User: The target is D-erythro-7,8-dihydroneopterin triphosphate 2'-epimerase from Fokinia, and the binder is a nanobody, both numbered sequentially.

Target: MGLSDFSTAILRISQLALLVHLGCSKEERQFKQEVWIDVSLEFSTLPNACLDDRISSCVCYKSLCDKILLFAEKASFNTIERLAYAIYEIITDYIIKSSENPFKHAIEVDIHKKNTPTTAIREGAFFKLRINNDVNVFDTL

Starting nanobody: QVQLQESGGGLVQAGGSLRLSCAVSGISVSRLQVYWYRQAPGKQRELVAIIFVFADTNYADSAKGRFTISRDNTKNTVYLQMDNLKPEDTAVYYCNARDPSGGYWGQGTQVTVSS

Co-folded model of the target and the binder:
Amino acid sequence: MGLSDFSTAILRISQLALLVHLGCSKEERQFKQEVWIDVSLEFSTLPNACLDDRISSCVCYKSLCDKILLFAEKASFNTIERLAYAIYEIITDYIIKSSENPFKHAIEVDIHKKNTPTTAIREGAFFKLRINNDVNVFDTL
Amino acid sequence: QVQLQESGGGLVQAGGSLRLSCAVSGISVSRLQVYWYRQAPGKQRELVAIIFVFADTNYADSAKGRFTISRDNTKNTVYLQMDNLKPEDTAVYYCNARDPSGGYWGQGTQVTVSS
Repeated sequence: MGLSDFSTAILRISQLALLVHLGCSKEERQFKQEVWIDVSLEFSTLPNACLDDRISSCVCYKSLCDKILLFAEKASFNTIERLAYAIYEIITDYIIKSSENPFKHAIEVDIHKKNTPTTAIREGAFFKLRINNDVNVFDTL
Repeated sequence: QVQLQESGGGLVQAGGSLRLSCAVSGISVSRLQVYWYRQAPGKQRELVAIIFVFADTNYADSAKGRFTISRDNTKNTVYLQMDNLKPEDTAVYYCNARDPSGGYWGQGTQVTVSS
């Protein structure tokens, strides 16, 4: 059993609260609403911080959350699906800028919109997006 | 169907400039992440630049300050402006366009920088 047999490591950020302009109508989007997101980063190689205990050797989740929050302050979307894709891009950009090996990861964004336009939906709506960034970059051509 | 066509490569002297184009058909380029890669003979393919739908553009260290990626939605095309070219920039350049369902590649365009 060596480090080359490493399968996965996951960093999960749970219930990050965002204030965003979100909804199908202009009236709903006029004022910010609170949504909750979960973010999971799955790594296919052992993060170096596991071995060297250095802050510079891991993803700084505070810095990542700050970037997501800054993006959300100006965000306006009709759908939770589009919001999820935008957050995925913010995370991808962050990982590429802060990692020497940005292509060996998967990103999962799970959005919970509690306030829906119909009262028949009791617990809100959820949308989960999972994208593997390492497969399409290295295996084509 | 979605298709990508790279163009704009060629031979240029060191210090010169080229603009590569990645023309997209079958889908609006405004919906896509577009990546430029390059591969020199005997070397691994490397990322050069990224244009996102929502996030800011991103550049490899070797490209920062010299290359600029941009999008023209009217022409449905992504560009890579390459300035102050160096012999080590010689490579085949590929565009790769992505959406959540997968990715699309062009066939590549040769850039050759003579000293």

Reply: All structures and outcomes here are computer predictions, and none is confirmed by experiment.

User: The first round is Asp56Gly in the binder's CDR2, where the aspartate only grazes the target's Asp93 and Lys97. What happens?

Reply: It comes out ahead in the prediction and becomes the template. Gly56 makes no lasting contact, so the benefit may come from removing a negative charge near Asp93 or from letting the loop bend more freely.

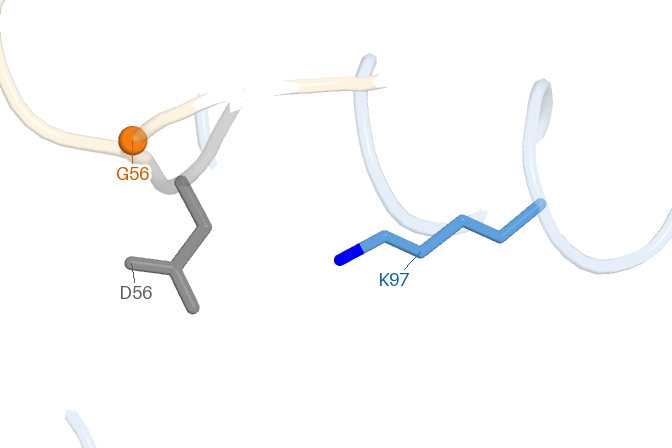
Asp56Gly near the target's Lys97, with the old side chain gray, the new residue orange and the target blue. The close-ups each come from a single predicted structure, whose polar contacts are dashed; some don't hold up in repeat predictions, and the text doesn't count them.

User: Next is Phe54Val/Ala55Ile/Gly102Asn. In CDR2, Phe54 lies against the target's Phe77, Arg82, Tyr85, Ala86 and Glu89, and Ala55 against Glu89 and Ile90. Gly102 in CDR3 has no regular partner.

Reply: The combination is computed to be favorable and is carried forward. Val54 keeps the phenylalanine's partners, Ile55 also reaches the target's Phe71 and Ala86, and both retain backbone hydrogen bonds to Glu89. Asn102 stays unengaged. Elsewhere, the binder's Tyr35 meets Ile96 and its Pro100 meets Ile131, while hydrogen bonds to the target's Tyr85 and Val135 disappear. Fuller hydrophobic packing is a plausible cause, but no single swap can take the credit.

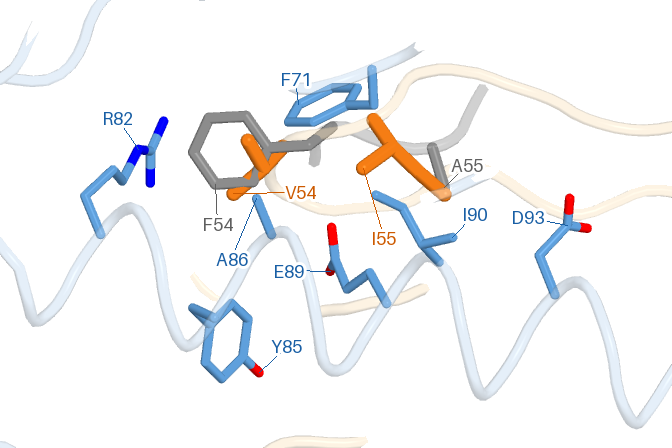
Phe54Val/Ala55Ile with the target's Phe71, Tyr85, Ala86, Glu89 and Ile90.

User: What about Gly103Gln? This CDR3 glycine has no stable contact with the target.

Reply: The prediction is essentially unchanged, so the template stays. Gln103 brushes the target's Asp134 and the binder's Tyr37 picks up Val137, apparently too little to matter.

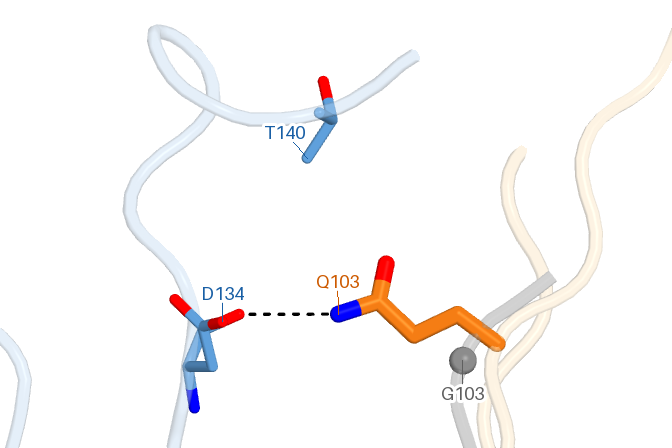
Gly103Gln near the target's Asp134 and Thr140.

User: In CDR1, Gln33 rests against the target's Glu89 and hydrogen-bonds to it. How does Gln33Lys fare?

Reply: It comes out far behind in the prediction and is dropped. Although lysine could pair with a glutamate, Lys33 leaves Glu89 and bonds to the target's Tyr88. Glutamine's shorter, neutral side chain probably fits the space beside Glu89 better.

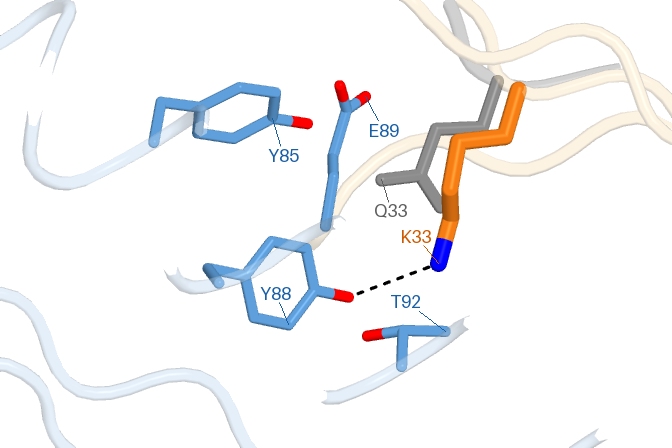
Gln33Lys with the target's Tyr85, Tyr88, Glu89 and Thr92.

User: The binder's Phe52, in CDR2, lies across Glu89, Thr92 and Asp93 on a target helix. What does Phe52His do?

Reply: That swap is computed to be unfavorable, and Phe52 stays. His52 gains a hydrogen bond to Asp93 but leaves Thr92. The binder's Gln33 also loses its bond to Glu89, and its Lys64 sits near the like-charged Lys97. A smaller, more polar ring may cover this stretch less well.

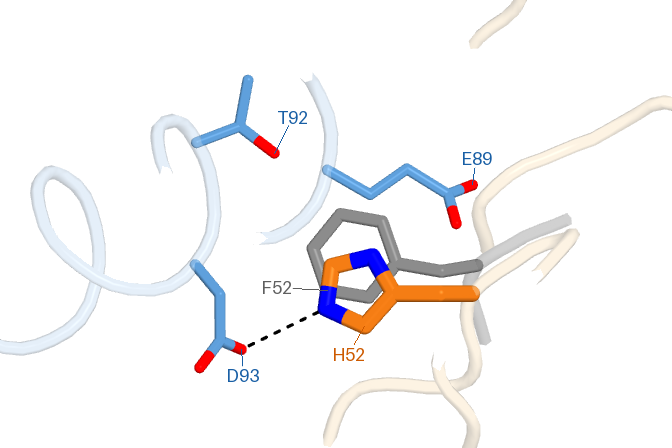
Phe52His with the target's Glu89, Thr92 and Asp93.

User: And Ile55Asn? The isoleucine nestles among the target's Phe71, Ala86, Glu89 and Ile90.

Reply: The prediction puts it far behind the template, which stands. Asn55 keeps the backbone bond to Glu89 and adds hydrogen bonds to that residue and the Ala86 backbone, but the isoleucine's packing is lost. Polar bonds seem a poor trade on this largely hydrophobic patch.

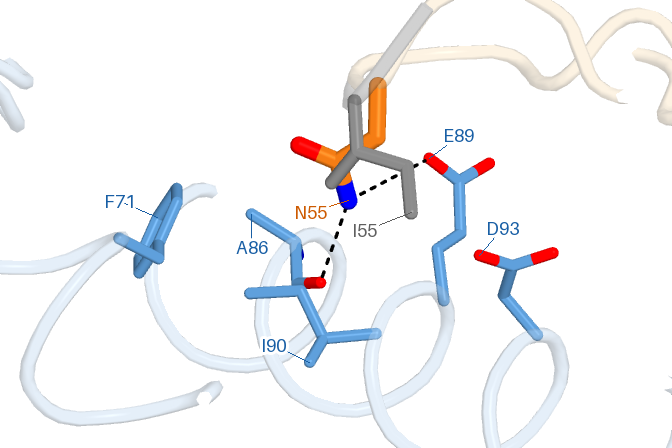
Ile55Asn with the target's Phe71, Ala86, Glu89 and Ile90.

User: Val53 in CDR2 touches the target's Tyr85 and bonds to Glu89 through its backbone. How does Val53Leu compare?

Reply: Leucine comes out behind in the prediction and is not kept. It makes the same contacts, so they don't explain the result. Valine's branching close to the backbone may suit the loop's shape better.

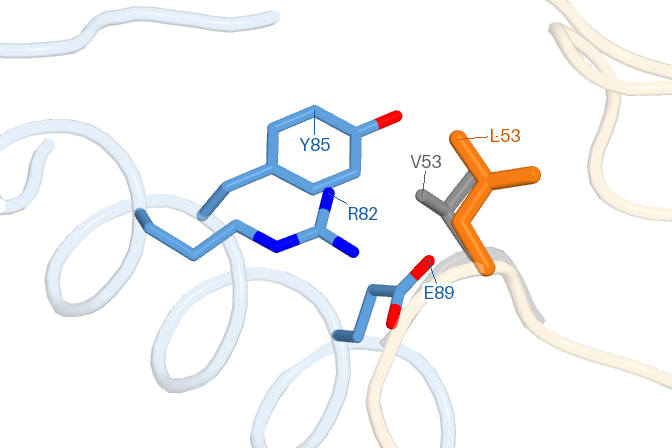
Val53Leu with the target's Arg82, Tyr85 and Glu89.

User: What about Phe52Val, replacing the ring that covers the target's Glu89, Thr92 and Asp93?

Reply: It is computed to be strongly unfavorable, so the template holds. The nanobody can no longer be placed reliably, leaving no contacts to read. Together with the histidine result, this suggests that the position needs a broad ring and that hydrophobicity alone is insufficient.

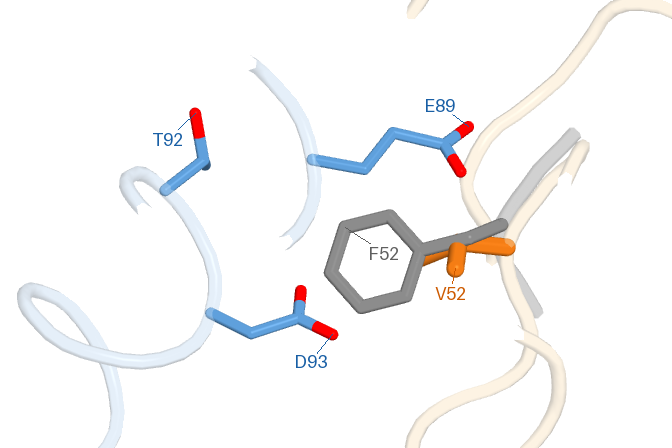
Phe52Val with the target's Glu89, Thr92 and Asp93.

User: Now Gln33Arg/Val54His/Pro100Tyr. Gln33 bonds to the target's Glu89, Val54 sits against Phe77, Arg82, Tyr85, Ala86 and Glu89, and Pro100 in CDR3 touches Tyr85 and Ile131.

Reply: This set falls far behind in the prediction and is discarded. No dependable binding arrangement emerges. Each new side chain is larger, so crowding is possible, and arginine may share lysine's difficulty at position 33, but the effects cannot be separated.

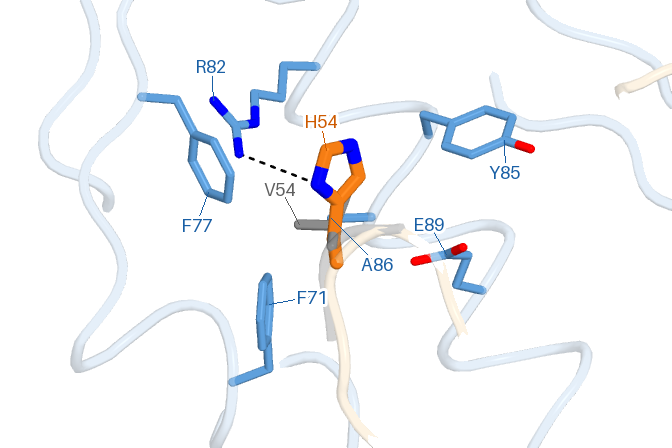
Val54His with the target's Phe77, Arg82, Tyr85, Ala86 and Glu89.

User: How about Phe52Tyr/Ile55Ala/Asn96Tyr? Phe52 covers the target's Glu89, Thr92 and Asp93, Ile55 fills the patch by Phe71 and Ile90, and Asn96 in CDR3 just skims Val137.

Reply: Together they are computed to be unfavorable, and none is kept. Tyr52 bonds to Asp93 but leaves Thr92, and Ala55 no longer reaches Phe71 or Ala86. Tyr96 settles against the target's Asn136 and Val137, bonding to the Asn136 backbone. Lost packing around position 55 may outweigh that gain, though this round doesn't isolate it.

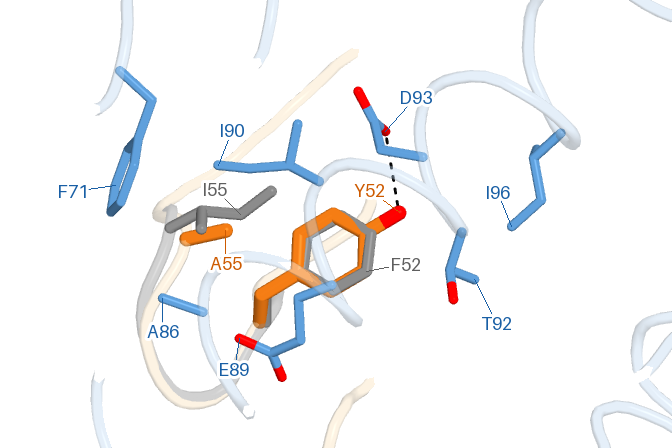
Phe52Tyr/Ile55Ala with the target's Phe71, Ala86, Glu89, Ile90, Thr92 and Asp93.

User: Asn58 in CDR2 hydrogen-bonds to the target's Asp93 and leans on it and Lys97. What comes of Asn58Ser?

Reply: Serine comes out ahead in the prediction, giving a new template. Ser58 hydrogen-bonds to both Asp93 and Lys97. A compact hydroxyl can donate and accept hydrogen bonds, which likely suits a spot between an acid and a base.

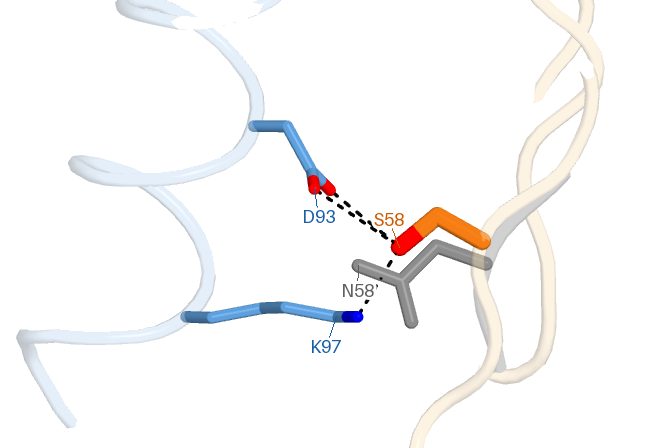
Asn58Ser with the target's Asp93 and Lys97.

User: And Pro100Val, where the proline touches the target's Tyr85 and Ile131?

Reply: The computed result is level with the template, so proline remains. Val100 keeps the same partners, and the binder's Arg98 gains a hydrogen bond to Asn133. Either small nonpolar side chain seems adequate.

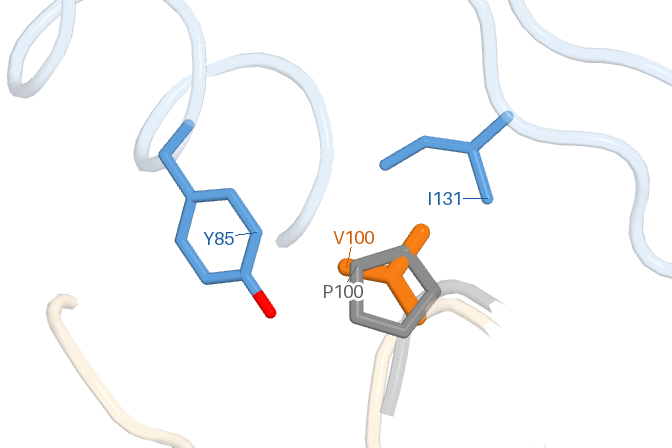
Pro100Val with the target's Tyr85 and Ile131.

User: Next is Phe52Tyr/Val54Ile/Tyr59His, all in CDR2. Phe52 spans the target's Glu89, Thr92 and Asp93, Val54 contacts Phe77, Arg82, Tyr85, Ala86 and Glu89, and Tyr59 has a backbone hydrogen bond with Lys97.

Reply: The prediction hardly moves, and the template is retained. Tyr52 trades Thr92 for hydrogen bonds to Asp93, Ile54 stops packing against Glu89 but keeps its backbone bond, and His59 only grazes Lys97. The binder's Trp105 picks up Phe138. Tyrosine appears tolerable at 52 in this company, perhaps because it preserves the broad ring, although gains and losses could be cancelling.

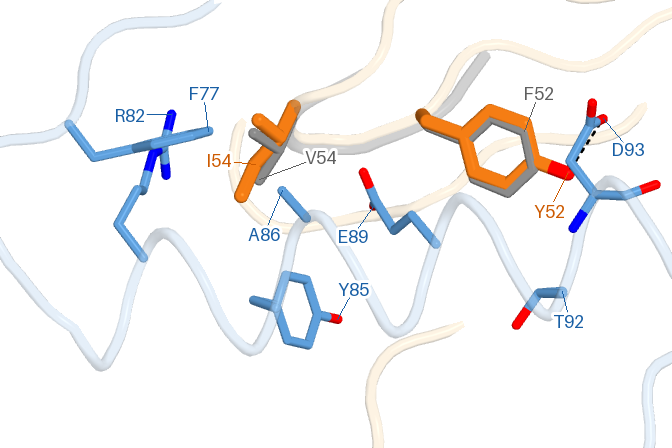
Phe52Tyr/Val54Ile with the target's Phe77, Tyr85, Glu89, Thr92 and Asp93.

User: What does Val54Ile do alone, at that same spot among the target's Phe77, Arg82, Tyr85, Ala86 and Glu89?

Reply: It is computed to be neutral, so valine stays. Ile54 again gives up the packing against Glu89 while holding the other contacts. There seems to be room for an extra carbon, but no reward for it.

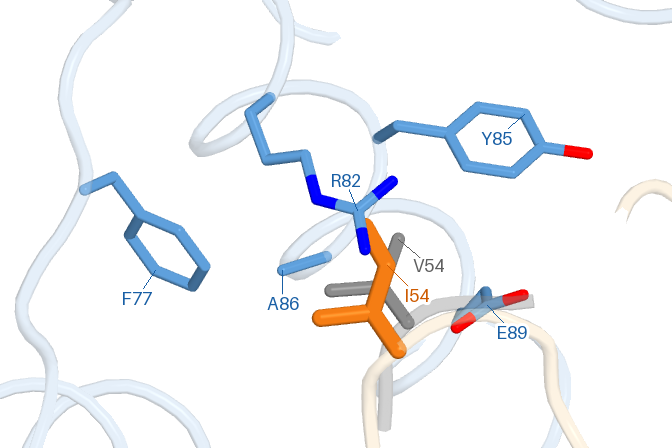
Val54Ile with the target's Phe77, Arg82, Tyr85, Ala86 and Glu89.

User: How does Ile55Asn fare now that the template carries Ser58? Ile55 still contacts the target's Phe71, Ala86, Glu89 and Ile90.

Reply: It comes out behind in the prediction, less severely than before, and is dropped. Asn55 forms the same hydrogen bonds and this time lies against Ala86 and Ile90, but still misses Phe71. The binder's Phe52 also loses Thr92, and its Tyr94 loses Leu141. Both attempts suggest that this patch prefers a nonpolar side chain.

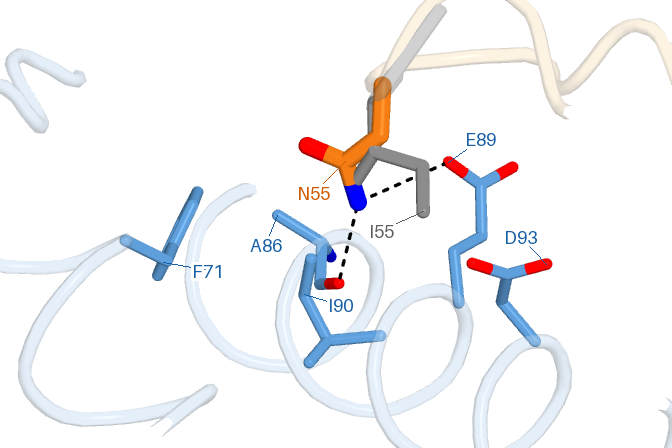
Ile55Asn with the target's Phe71, Ala86, Glu89 and Ile90.

User: And Tyr59Phe? The tyrosine's backbone hydrogen-bonds to the target's Lys97.

Reply: The prediction shows no real difference, and the template stays. Phe59 only brushes Lys97, so neither the hydroxyl nor that backbone bond appears essential.

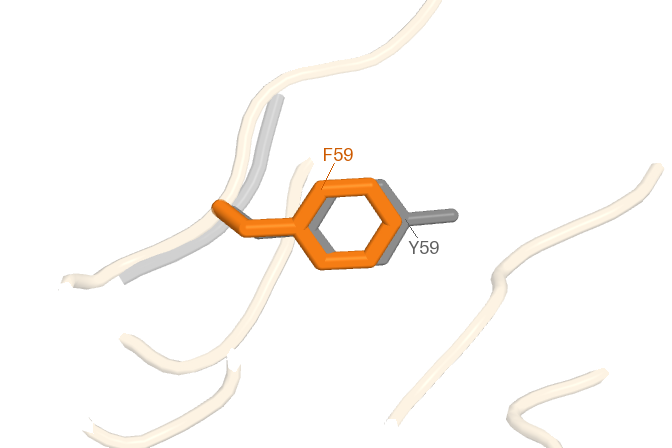
Tyr59Phe, with no target residue close enough to be drawn.

User: Which design is best overall, and what does this target want from a binder?

Reply: The best carries Phe54Val/Ala55Ile/Asp56Gly/Asn58Ser/Gly102Asn. It comes out far ahead of the start in the prediction, with a confidently modelled interface.

Final nanobody: QVQLQESGGGLVQAGGSLRLSCAVSGISVSRLQVYWYRQAPGKQRELVAIIFVVIGTSYADSAKGRFTISRDNTKNTVYLQMDNLKPEDTAVYYCNARDPSNGYWGQGTQVTVSS

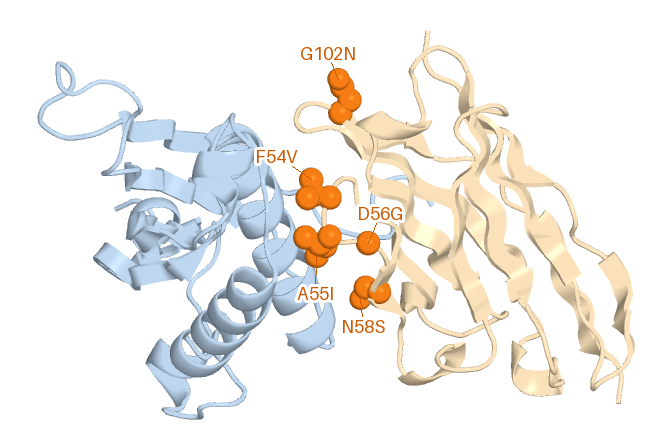
The final complex, with the target pale blue, the binder pale orange and the side chains that differ from the start as orange spheres.

The predictions favor a binder whose CDR2 lies along the target helix from Arg82 to Lys97. The target's Glu89 is the hub, accepting hydrogen bonds from the backbone of binder residues 53 to 55 and from Gln33. Around it, the predictions favor a broad aromatic ring at binder position 52, valine at 53, valine or isoleucine at 54, and a nonpolar isoleucine at 55 reaching the target's Phe71 and Ile90. They also prefer glycine to aspartate at 56, and a serine at 58 bridging the target's Asp93 and Lys97. Binder positions 59, 100 and 103 tolerate the changes tried.

The swaps computed to be unfavorable on their own are lysine at 33, histidine or valine at 52, leucine at 53 and asparagine at 55. Above all, the predictions argue against giving up close hydrophobic packing on this helix just to add a hydrogen bond.